# Side-chain replacements in an antibody against a Bacillus MaoC-like protein

Target, a MaoC-like domain-containing protein from Bacillus (possibly a single domain of it): MKTIEFIISEADIEAFAHVSGDFNPVHLDQEYAKVHGFPNRISHGLLTMGKVWSVLSSHFLKPNDLPYSYEMKFIAPVFVGDTVTLSINHVGDKWTIKGVCAKKPIINATILIKQ

Starting antibody Fv, numbered sequentially along each chain: VH: EVQLQQSGPELVKPGASVKMSCKASGYTLTSNVMHWVKQKPGQGLEWIGYINFRIGAAKYNEKFKGKATLTSDKSSSTAYMELSSLTSEDSAVYYCARGWHARYWGQGTLVTVSA VL: DIVMTQSPATLSVTPGDRVSLSCRASQSIGDLLHWYRQKSHESPRLLIKYASRLESGIPSRFSGSGSGSDFTLSINSVEPEDVGVYYCQNLYSPPFTFGSGTKLEIK

Predicted starting complex, target first:
């Protein structure tokens, strides 16, 4: 089992909104997020999935290793600026990832990769 | 308090280009986004696009692609808009507005295109 | 593009009147709508955020309601300084289009 960290930055959120076309202010406007009960802007779910993939692929995979299934359970919001700690396990094609922020679970993911 | 100071009025000939500026100042910056809005005399508001200071990316209303070019200088907190191939249809007041939701507005820059 | 339709185009009222201004979006935009007032020779001023939230420094006689595609700005007792053009704006997706405006006049 390996642990790796990443942060969802303001730049990440702004770039993802620009690319995805998802301009929901819960991701972009701190005042709007607070009114809706969040302490800060939240990451787009797909951005979190992309960051998890980026960390996994850069540390453990070769260029020709390809996913054929990627499922993520969103347990809690990921806030801009928070450090996500991933715990990664691997058996055969199956990669199991658990993500926490400040020791609270935020995601669980299963990725099937043909190596 | 955030203040947006726009450059002064412009009198220009058809076919020329004009570049105007919008400088942000104040102790609190809530967003890296600057919007630009056109208002022809006696008419309504038309969204031109935005520029993001952090990522340097712009998004345009399709009507203004090729007409307007949005740039920024993060070190001076200044956004720029250049209008090319000016015609009488470009005679308007142009506003900058800051924030993903246009909370703060500049005083406007009057552009007059006259033969 | 999301089309924002405002009605009426002009509204002539007496001070103290209660008024309502309508804005309709061509598709559902949730609560992602702002209201602005523009006085003559001034830049627009944000009044209402996200359909219903009053911007700081705006008098409590202003309120907003609605969600989805139908929105209303209300002034419960119009004052002479409320003269101007009122715009709604789509914040759901680019282009972040404005309505054509409602001109509020005092008789």
């Amino acid at each position: 089992m390996k642990t790796i960290e990443f942060i969802i930055s303001e730049a990440d959120i702004e770039a993802f909104a620009h690319v995805s076309g998802d301009f929901n202010p819960v991701h972009l406007d701190q005042e709007y997020a607070k009114v809706h009960g969040f302490p800060n802007r939240i990451s787009h779910g797909l951005l979190t999935m992309g960051k998890v993939w980026s960390v996994l692929s850069s540390h453990f995979l070769k260029p020709n290793d390809l996913p054929y299934s990627y499922e993520m359970k969103f347990i809690a919001p990921v806030f801009v600026g928070d450090t996500v700690t991933l715990s990664i396990n691997h058996v055969g094609d199956k990669w199991t990832i658990k993500g926490v922020c400040a020791k609270k679970p935020i995601i669980n993911a299963t990725i099937l990769i043909k190596q | 308090e955030v203040q947006l100071q726009q450059s002064g009025p412009e009198l220009v000939k058809p076919g020329a280009s004009v570049k105007m500026s919008c400088k942000a100042s104040g102790y609190t910056l809530t967003s890296n986004v600057m919007h630009w809005v056109k208002q022809k005399p006696g008419q309504g508001l038309e969204w031109i696009g935005y520029i993001n200071f952090r990522i340097g990316a712009a998004k345009y209303n399709e009507k203004f692609k090729g007409k307007a070019t949005l740039t920024s200088d993060k070190s001076s907190s200044t956004a720029y808009m250049e209008l090319s191939s000016l015609t009488s249809e470009d005679s308007a007041v142009y506003y900058c507005a800051r924030g993903w939701h246009a909370r703060y507005w500049g005083q406007g820059t009057l552009v007059t295109v006259s033969a | 593009d999301i089309v924002m339709t405002q009605s009426p185009a002009t509204l002539s009222v007496t001070p103290g009147d209660r008024v309502s201004l309508s804005c309709r979006a061509s598709q559902s935009i949730g609560d992602l709508l702002h209201w602005y007032r523009q006085k003559s020779h001034e830049s627009p001023r944000l009044l209402i955020k996200y359909a219903s939230r009053l911007e700081s420094g705006i008098p409590s006689r202003f309120s907003g309601s609605g969600s989805g595609s139908d929105f209303t700005l209300s002034i419960n007792s119009v004052e002479p300084e409320d003269v101007g053009v009122y715009y709604c704006q789509n914040l759901y997706s680019p282009p972040f289009t404005f309505g054509s405006g409602t001109k509020l006049e005092i008789k």

Every structure and outcome here came from computer prediction, and none from a laboratory measurement.

## Heavy-chain Met34Ile + Arg103Lys

Heavy-chain Met34 had no lasting target contact, while Arg103 in CDR-H3 formed a salt bridge with target Glu31. One would expect this mutant to bind about as tightly as the starting design, which was retained.

Neither new residue engaged the target steadily, although heavy-chain Ile55 gained packing against target Ala11 and Glu14. Keeping the positive charge had not preserved the salt bridge, but that bridge appeared dispensable.

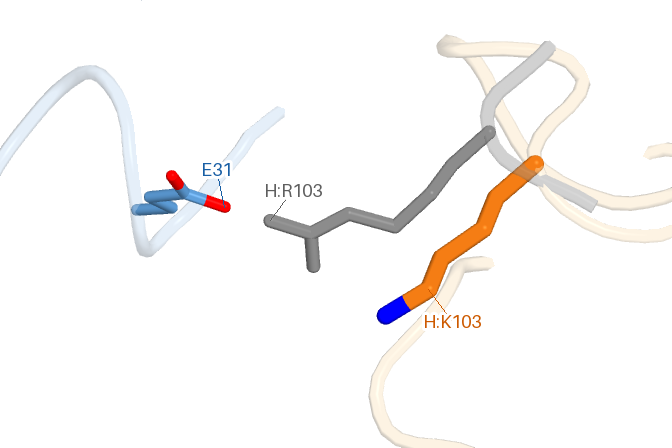
Heavy-chain Arg103Lys near target Glu31, with the old side chain in gray, the new one in orange and the target in blue. Only one of the repeated predictions is pictured each time, with dashes for its possible hydrogen bonds; some don't hold up in repeat predictions, and the text doesn't count them.

## Heavy-chain Arg54Tyr + light-chain Pro94Asn

Heavy-chain Arg54 in CDR-H2 lay against target Glu10 and Ala11 and formed salt bridges with Glu10 and Glu14. Light-chain Pro94 in CDR-L3 touched target Phe23. The mutant was predicted to perform far worse than the best design so far and was dropped.

No reliable binding arrangement emerged. Removing a positive charge beside an acidic helix could have been responsible, as could placing a polar amide beside an aromatic ring.

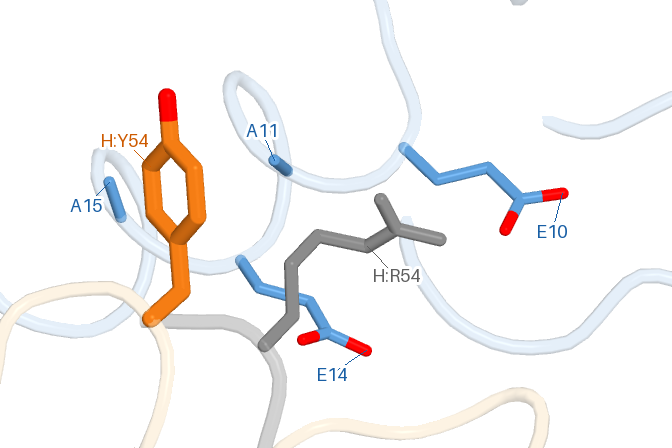
Heavy-chain Arg54Tyr with target Glu10, Ala11, Glu14 and Ala15.

## Heavy-chain Asn52Ser + Arg103Glu

Heavy-chain Asn52 in CDR-H2 hydrogen-bonded to target Glu14, and Arg103 paired with target Glu31. Introducing these replacements was predicted to leave binding essentially intact, and they were not kept.

Ser52 preserved the hydrogen bond through its hydroxyl, and heavy-chain Arg54 and Ile55 gained packing on target Glu14. Glu103 made no steady contact. Tolerance of even a charge reversal suggested that position 103 contributed little.

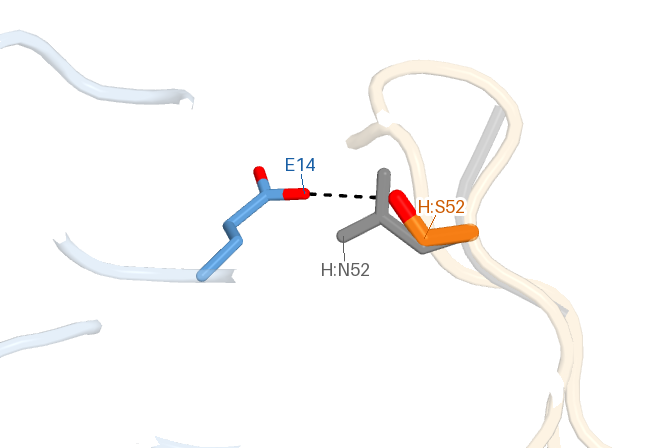
Heavy-chain Asn52Ser with target Glu14.

## Heavy-chain Asn52Thr + light-chain Leu32Tyr

Heavy-chain Asn52 donated a hydrogen bond to target Glu14, while light-chain Leu32 in CDR-L1 rested on target Pro25 and Tyr32. The prediction flagged no real change in affinity, so the starting design stayed.

Thr52 lost steady contact. The new light-chain tyrosine still touched target Pro25 and hydrogen-bonded to Asn24, but no longer met target Tyr32. Either the gains and losses cancelled or none mattered much.

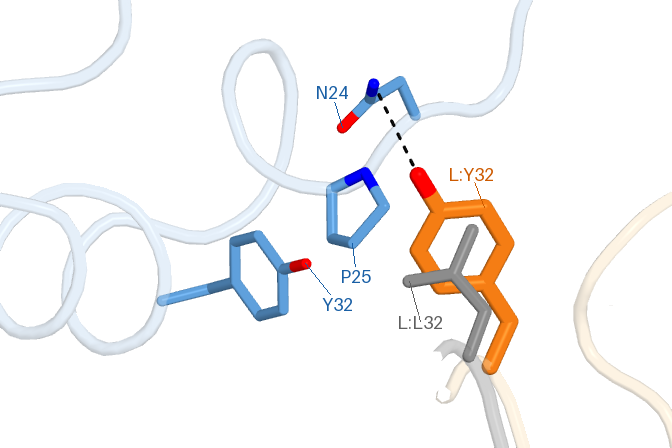
Light-chain Leu32Tyr with target Asn24, Pro25 and Tyr32.

## Light-chain Tyr50Arg

Light-chain Tyr50 in CDR-L2 packed against target Pro25 and Tyr32 and hydrogen-bonded to Asp29. One would expect this mutant to bind far more weakly than the best design so far, and it was discarded.

The complex could not be modelled with confidence. Arginine might seem a natural partner for the nearby acids, but its flexible, charged side chain probably could not substitute for a flat ring fitted between a proline and a tyrosine.

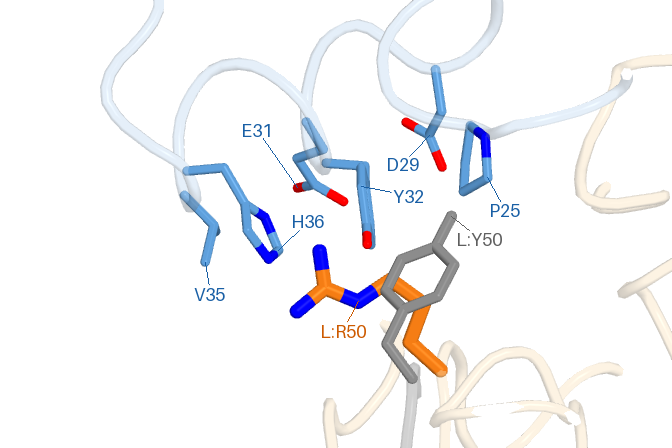
Light-chain Tyr50Arg with target Pro25, Asp29, Glu31, Tyr32, Val35 and His36.

## Light-chain Leu32Val + Pro94Ala

Light-chain Leu32 contacted target Pro25 and Tyr32, and Pro94 sat against target Phe23. Against the target, the mutant was predicted to outperform the starting design, and it became the best design so far.

Val32 kept only the Pro25 contact, and Ala94 merely grazed Phe23, so the contacts did not explain the gain. Smaller nonpolar side chains may have let the loops settle more comfortably, but neither replacement could be credited alone.

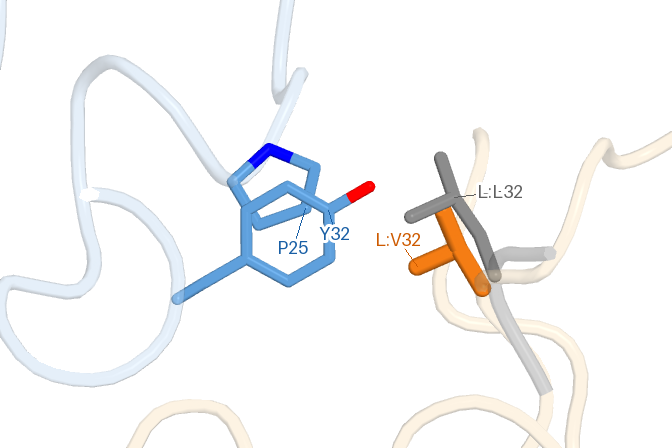
Light-chain Leu32Val with target Pro25 and Tyr32.

## Heavy-chain Lys59Ile + light-chain Tyr50Thr

In the updated design, heavy-chain Lys59 in CDR-H2 lay along target His18 and Phe23 and hydrogen-bonded to the His18 backbone. Light-chain Tyr50 covered target Pro25, Asp29 and Tyr32, hydrogen-bonding to Asp29. Introducing this pair was predicted to lower binding sharply, and it was rejected.

Ile59 touched only His18 and Thr50 only Tyr32. Contacts around target Glu14 rearranged, and heavy-chain Arg54 lost target Glu10. Both shorter side chains probably lacked the necessary reach, and the result fitted the earlier sensitivity of light-chain Tyr50.

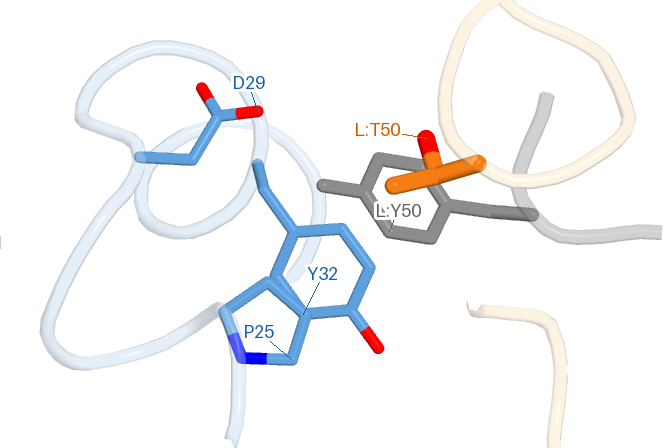
Light-chain Tyr50Thr with target Pro25, Asp29 and Tyr32.

## Heavy-chain Tyr50Gly + Ile55Pro

Heavy-chain Tyr50 in CDR-H2 hydrogen-bonded to target His18 and leaned on Phe23, while Ile55 lay across target Glu14, Ala15 and His18. The prediction flagged a large affinity loss, and the mutant was set aside.

No dependable complex was obtained. Glycine removed an entire aromatic side chain, and proline may have distorted the loop; either could have undermined the interface.

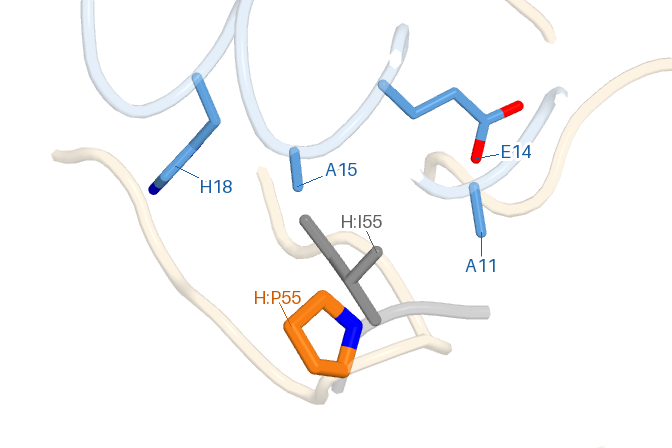
Heavy-chain Ile55Pro with target Ala11, Glu14, Ala15 and His18.

## Heavy-chain Arg54Tyr + Ile55Thr

Heavy-chain Arg54 touched target Ala11 and paired with Glu10 and Glu14, while Ile55 covered target Glu14, Ala15 and His18. One would expect this mutant to bind more weakly than the best design so far, which remained in place.

Tyr54 reached only Ala11, and Thr55 had no stable contact. New hydrogen bonds from heavy-chain Asn32 to target Glu14 apparently could not offset the combined loss of charge pairing and nonpolar packing.

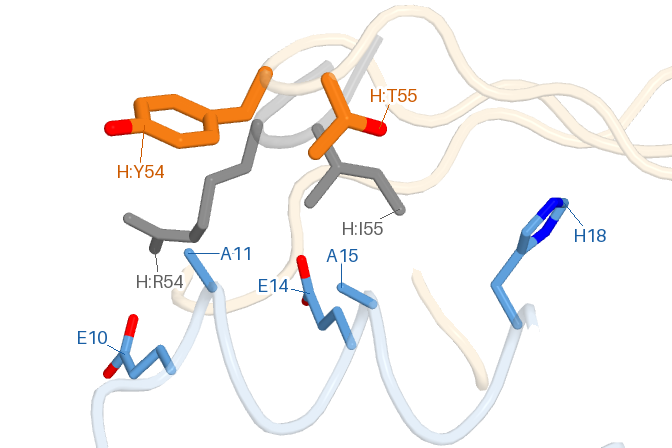
Heavy-chain Arg54Tyr + Ile55Thr with target Glu10, Ala11, Glu14, Ala15 and His18.

## Heavy-chain Asn32Asp

Heavy-chain Asn32 in CDR-H1 only brushed target Glu14 in the best design so far. The mutant was predicted to perform on par with that design and was not adopted.

Asp32 stayed just as peripheral, and heavy-chain Ile55 gained contact with target Ala11. The added negative charge was probably too loosely associated with Glu14 for repulsion to matter.

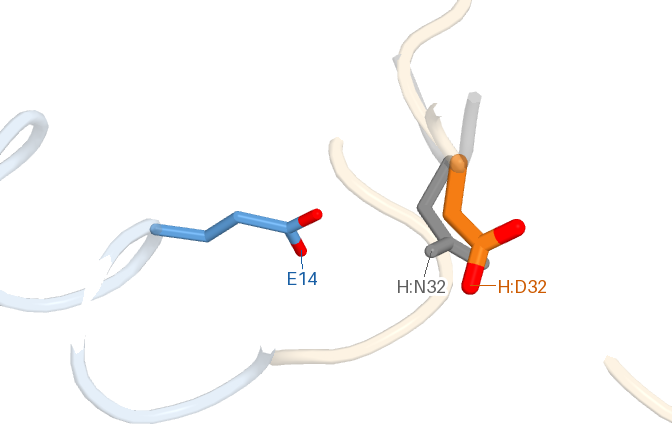
Heavy-chain Asn32Asp with target Glu14.

## Heavy-chain Asn52His

Heavy-chain Asn52 still hydrogen-bonded to target Glu14. Introducing histidine was predicted to leave binding about the same, so asparagine stayed.

His52 kept the bond and added packing on Glu14, and heavy-chain Tyr50 gained packing on target His18. Meanwhile, heavy-chain Arg54 lost its salt bridges to target Glu10 and Glu14. Those bridges therefore seemed replaceable, at least when other contacts formed nearby.

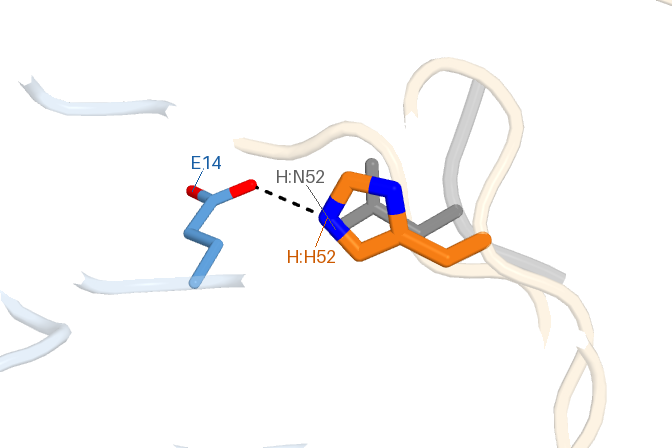
Heavy-chain Asn52His with target Glu14.

## Light-chain Arg53Leu

Light-chain Arg53 in CDR-L2 rested against target Val35. The prediction flagged this replacement as roughly neutral for affinity, and it was not carried forward.

Leu53 made the same contact. Arginine had probably been using the hydrocarbon part of its side chain, which leucine could mimic without a charge.

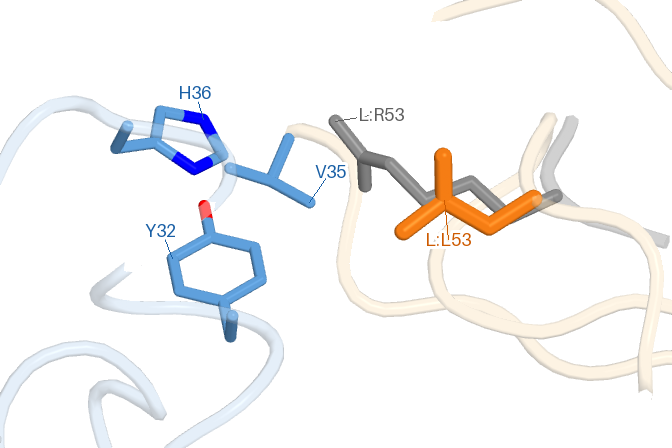
Light-chain Arg53Leu with target Tyr32, Val35 and His36.

## Heavy-chain Tyr50Gly + light-chain Tyr50Phe

Heavy-chain Tyr50 engaged target His18 and Phe23, while light-chain Tyr50 packed against target Pro25, Asp29 and Tyr32 and hydrogen-bonded to Asp29. One would expect this mutant to bind much more weakly than the best design so far, and it was dropped.

Gly50 had no steady contact, whereas Phe50 kept the packing and lost only the hydrogen bond. Removal of the heavy-chain ring, shared with an earlier poor mutant, was the likelier cause, although the missing light-chain hydroxyl could also have mattered.

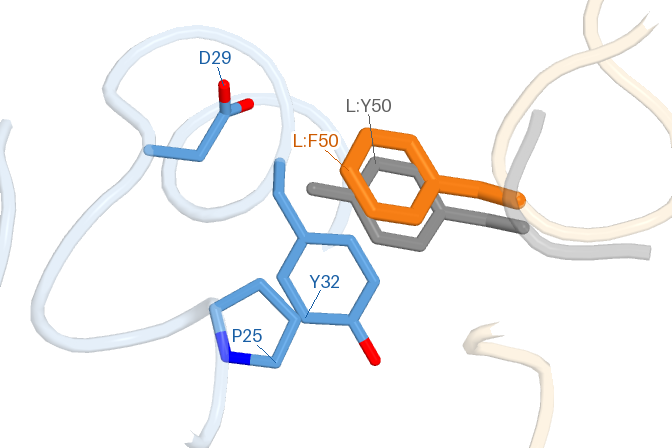
Light-chain Tyr50Phe with target Pro25, Asp29 and Tyr32.

## Heavy-chain His101Lys + light-chain Asp31Glu

Heavy-chain His101 in CDR-H3 hydrogen-bonded to target Asp29. Light-chain Asp31 in CDR-L1 touched and hydrogen-bonded to target Tyr32. This mutant was predicted to perform better than the best design so far and took its place.

Lys101 formed salt bridges with target Asp29 and Glu31. The new light-chain glutamate kept its contacts with target Tyr32 and added a hydrogen bond to His36, while heavy-chain Tyr50 gained packing on target His18. A firm positive charge beside the acids and a longer reach toward His36 were both plausible contributors, but they were not tested separately.

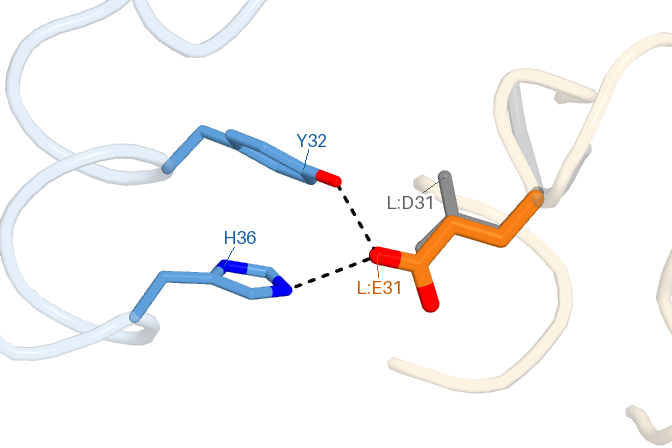
Light-chain Asp31Glu with target Tyr32 and His36.

## Heavy-chain Asn52Leu + light-chain Arg53Ile

Heavy-chain Asn52 hydrogen-bonded to target Glu14, and light-chain Arg53 touched target Val35. Introducing these replacements was predicted to make little difference to binding, and neither was kept.

Leu52 traded the hydrogen bond for packing on target Glu14 and His18, and Ile53 maintained the Val35 contact. Heavy-chain Arg54 and Ile55 each gave up some packing, while light-chain Tyr50 gained some on target Asp29. Neither replaced position appeared to require a polar side chain.

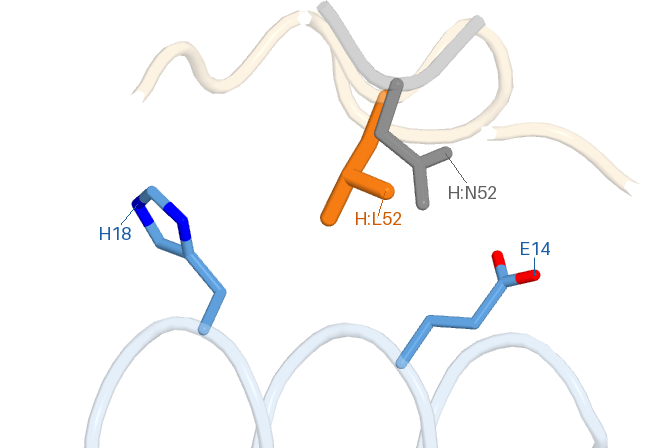
Heavy-chain Asn52Leu with target Glu14 and His18.

## Light-chain Leu91Gly

Light-chain Leu91 in CDR-L3 made only glancing contact with target Phe23. The prediction flagged an affinity gain, and this mutant became the best design so far.

Gly91 had no steady target contact, but light-chain Tyr50 gained packing on target Asp29. Removing bulk may have helped neighbouring residues settle. However, the same packing had appeared in the preceding neutral mutant, so the contacts did not fully explain the improvement.

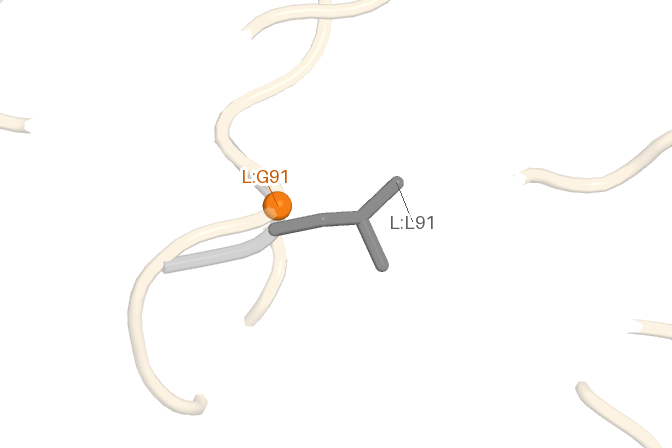
Light-chain Leu91Gly, with no target residue close enough to be drawn.

## The resulting design

The overall best design combined heavy-chain His101Lys with light-chain Asp31Glu, Leu32Val, Leu91Gly and Pro94Ala. It had a confidently modelled interface and was predicted to bind far better than the starting antibody.

Its sequence: VH: EVQLQQSGPELVKPGASVKMSCKASGYTLTSNVMHWVKQKPGQGLEWIGYINFRIGAAKYNEKFKGKATLTSDKSSSTAYMELSSLTSEDSAVYYCARGWKARYWGQGTLVTVSA VL: DIVMTQSPATLSVTPGDRVSLSCRASQSIGEVLHWYRQKSHESPRLLIKYASRLESGIPSRFSGSGSGSDFTLSINSVEPEDVGVYYCQNGYSAPFTFGSGTKLEIK

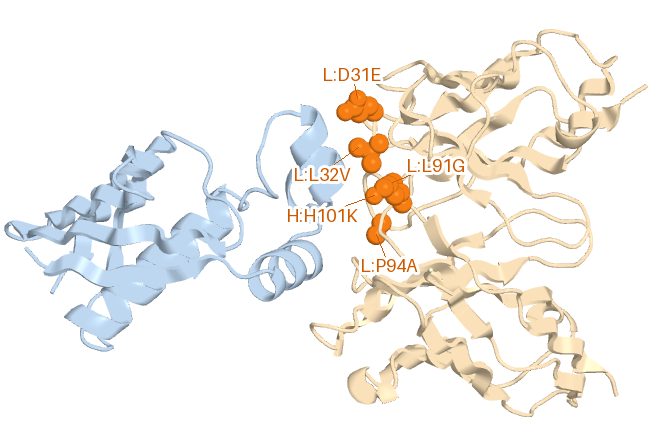
The whole final complex, with the target in pale blue, the antibody in pale orange and the side chains that differ from the start as orange spheres.

## What the predictions favored for this target

The predictions favored keeping tyrosine at position 50 of both chains: the light-chain ring against target Pro25, Asp29 and Tyr32, and the heavy-chain ring against target His18 and Phe23. Every mutant that altered either fared far worse, although only the light-chain position was tested alone. Heavy-chain Trp100 and light-chain Phe96, never varied, also packed around target Phe23.

Along the target helix from Glu10 to His18, the favored heavy-chain arrangement was a positive Arg54, a nonpolar Ile55 and a long Lys59, judging from paired replacements. Elsewhere, the predictions favored the combination of lysine at heavy-chain 101, facing target Asp29 and Glu31, and glutamate at light-chain 31, reaching target Tyr32 and His36. They also favored small residues at light-chain 32 and 94 together, and glycine at light-chain 91.

Heavy-chain positions 32, 34, 52 and 103 and light-chain position 53 tolerated the replacements tried without a predicted benefit. The changes to avoid were removing either central tyrosine, putting a charge in place of the light-chain ring, and giving up charge and nonpolar packing together at heavy-chain 54 and 55.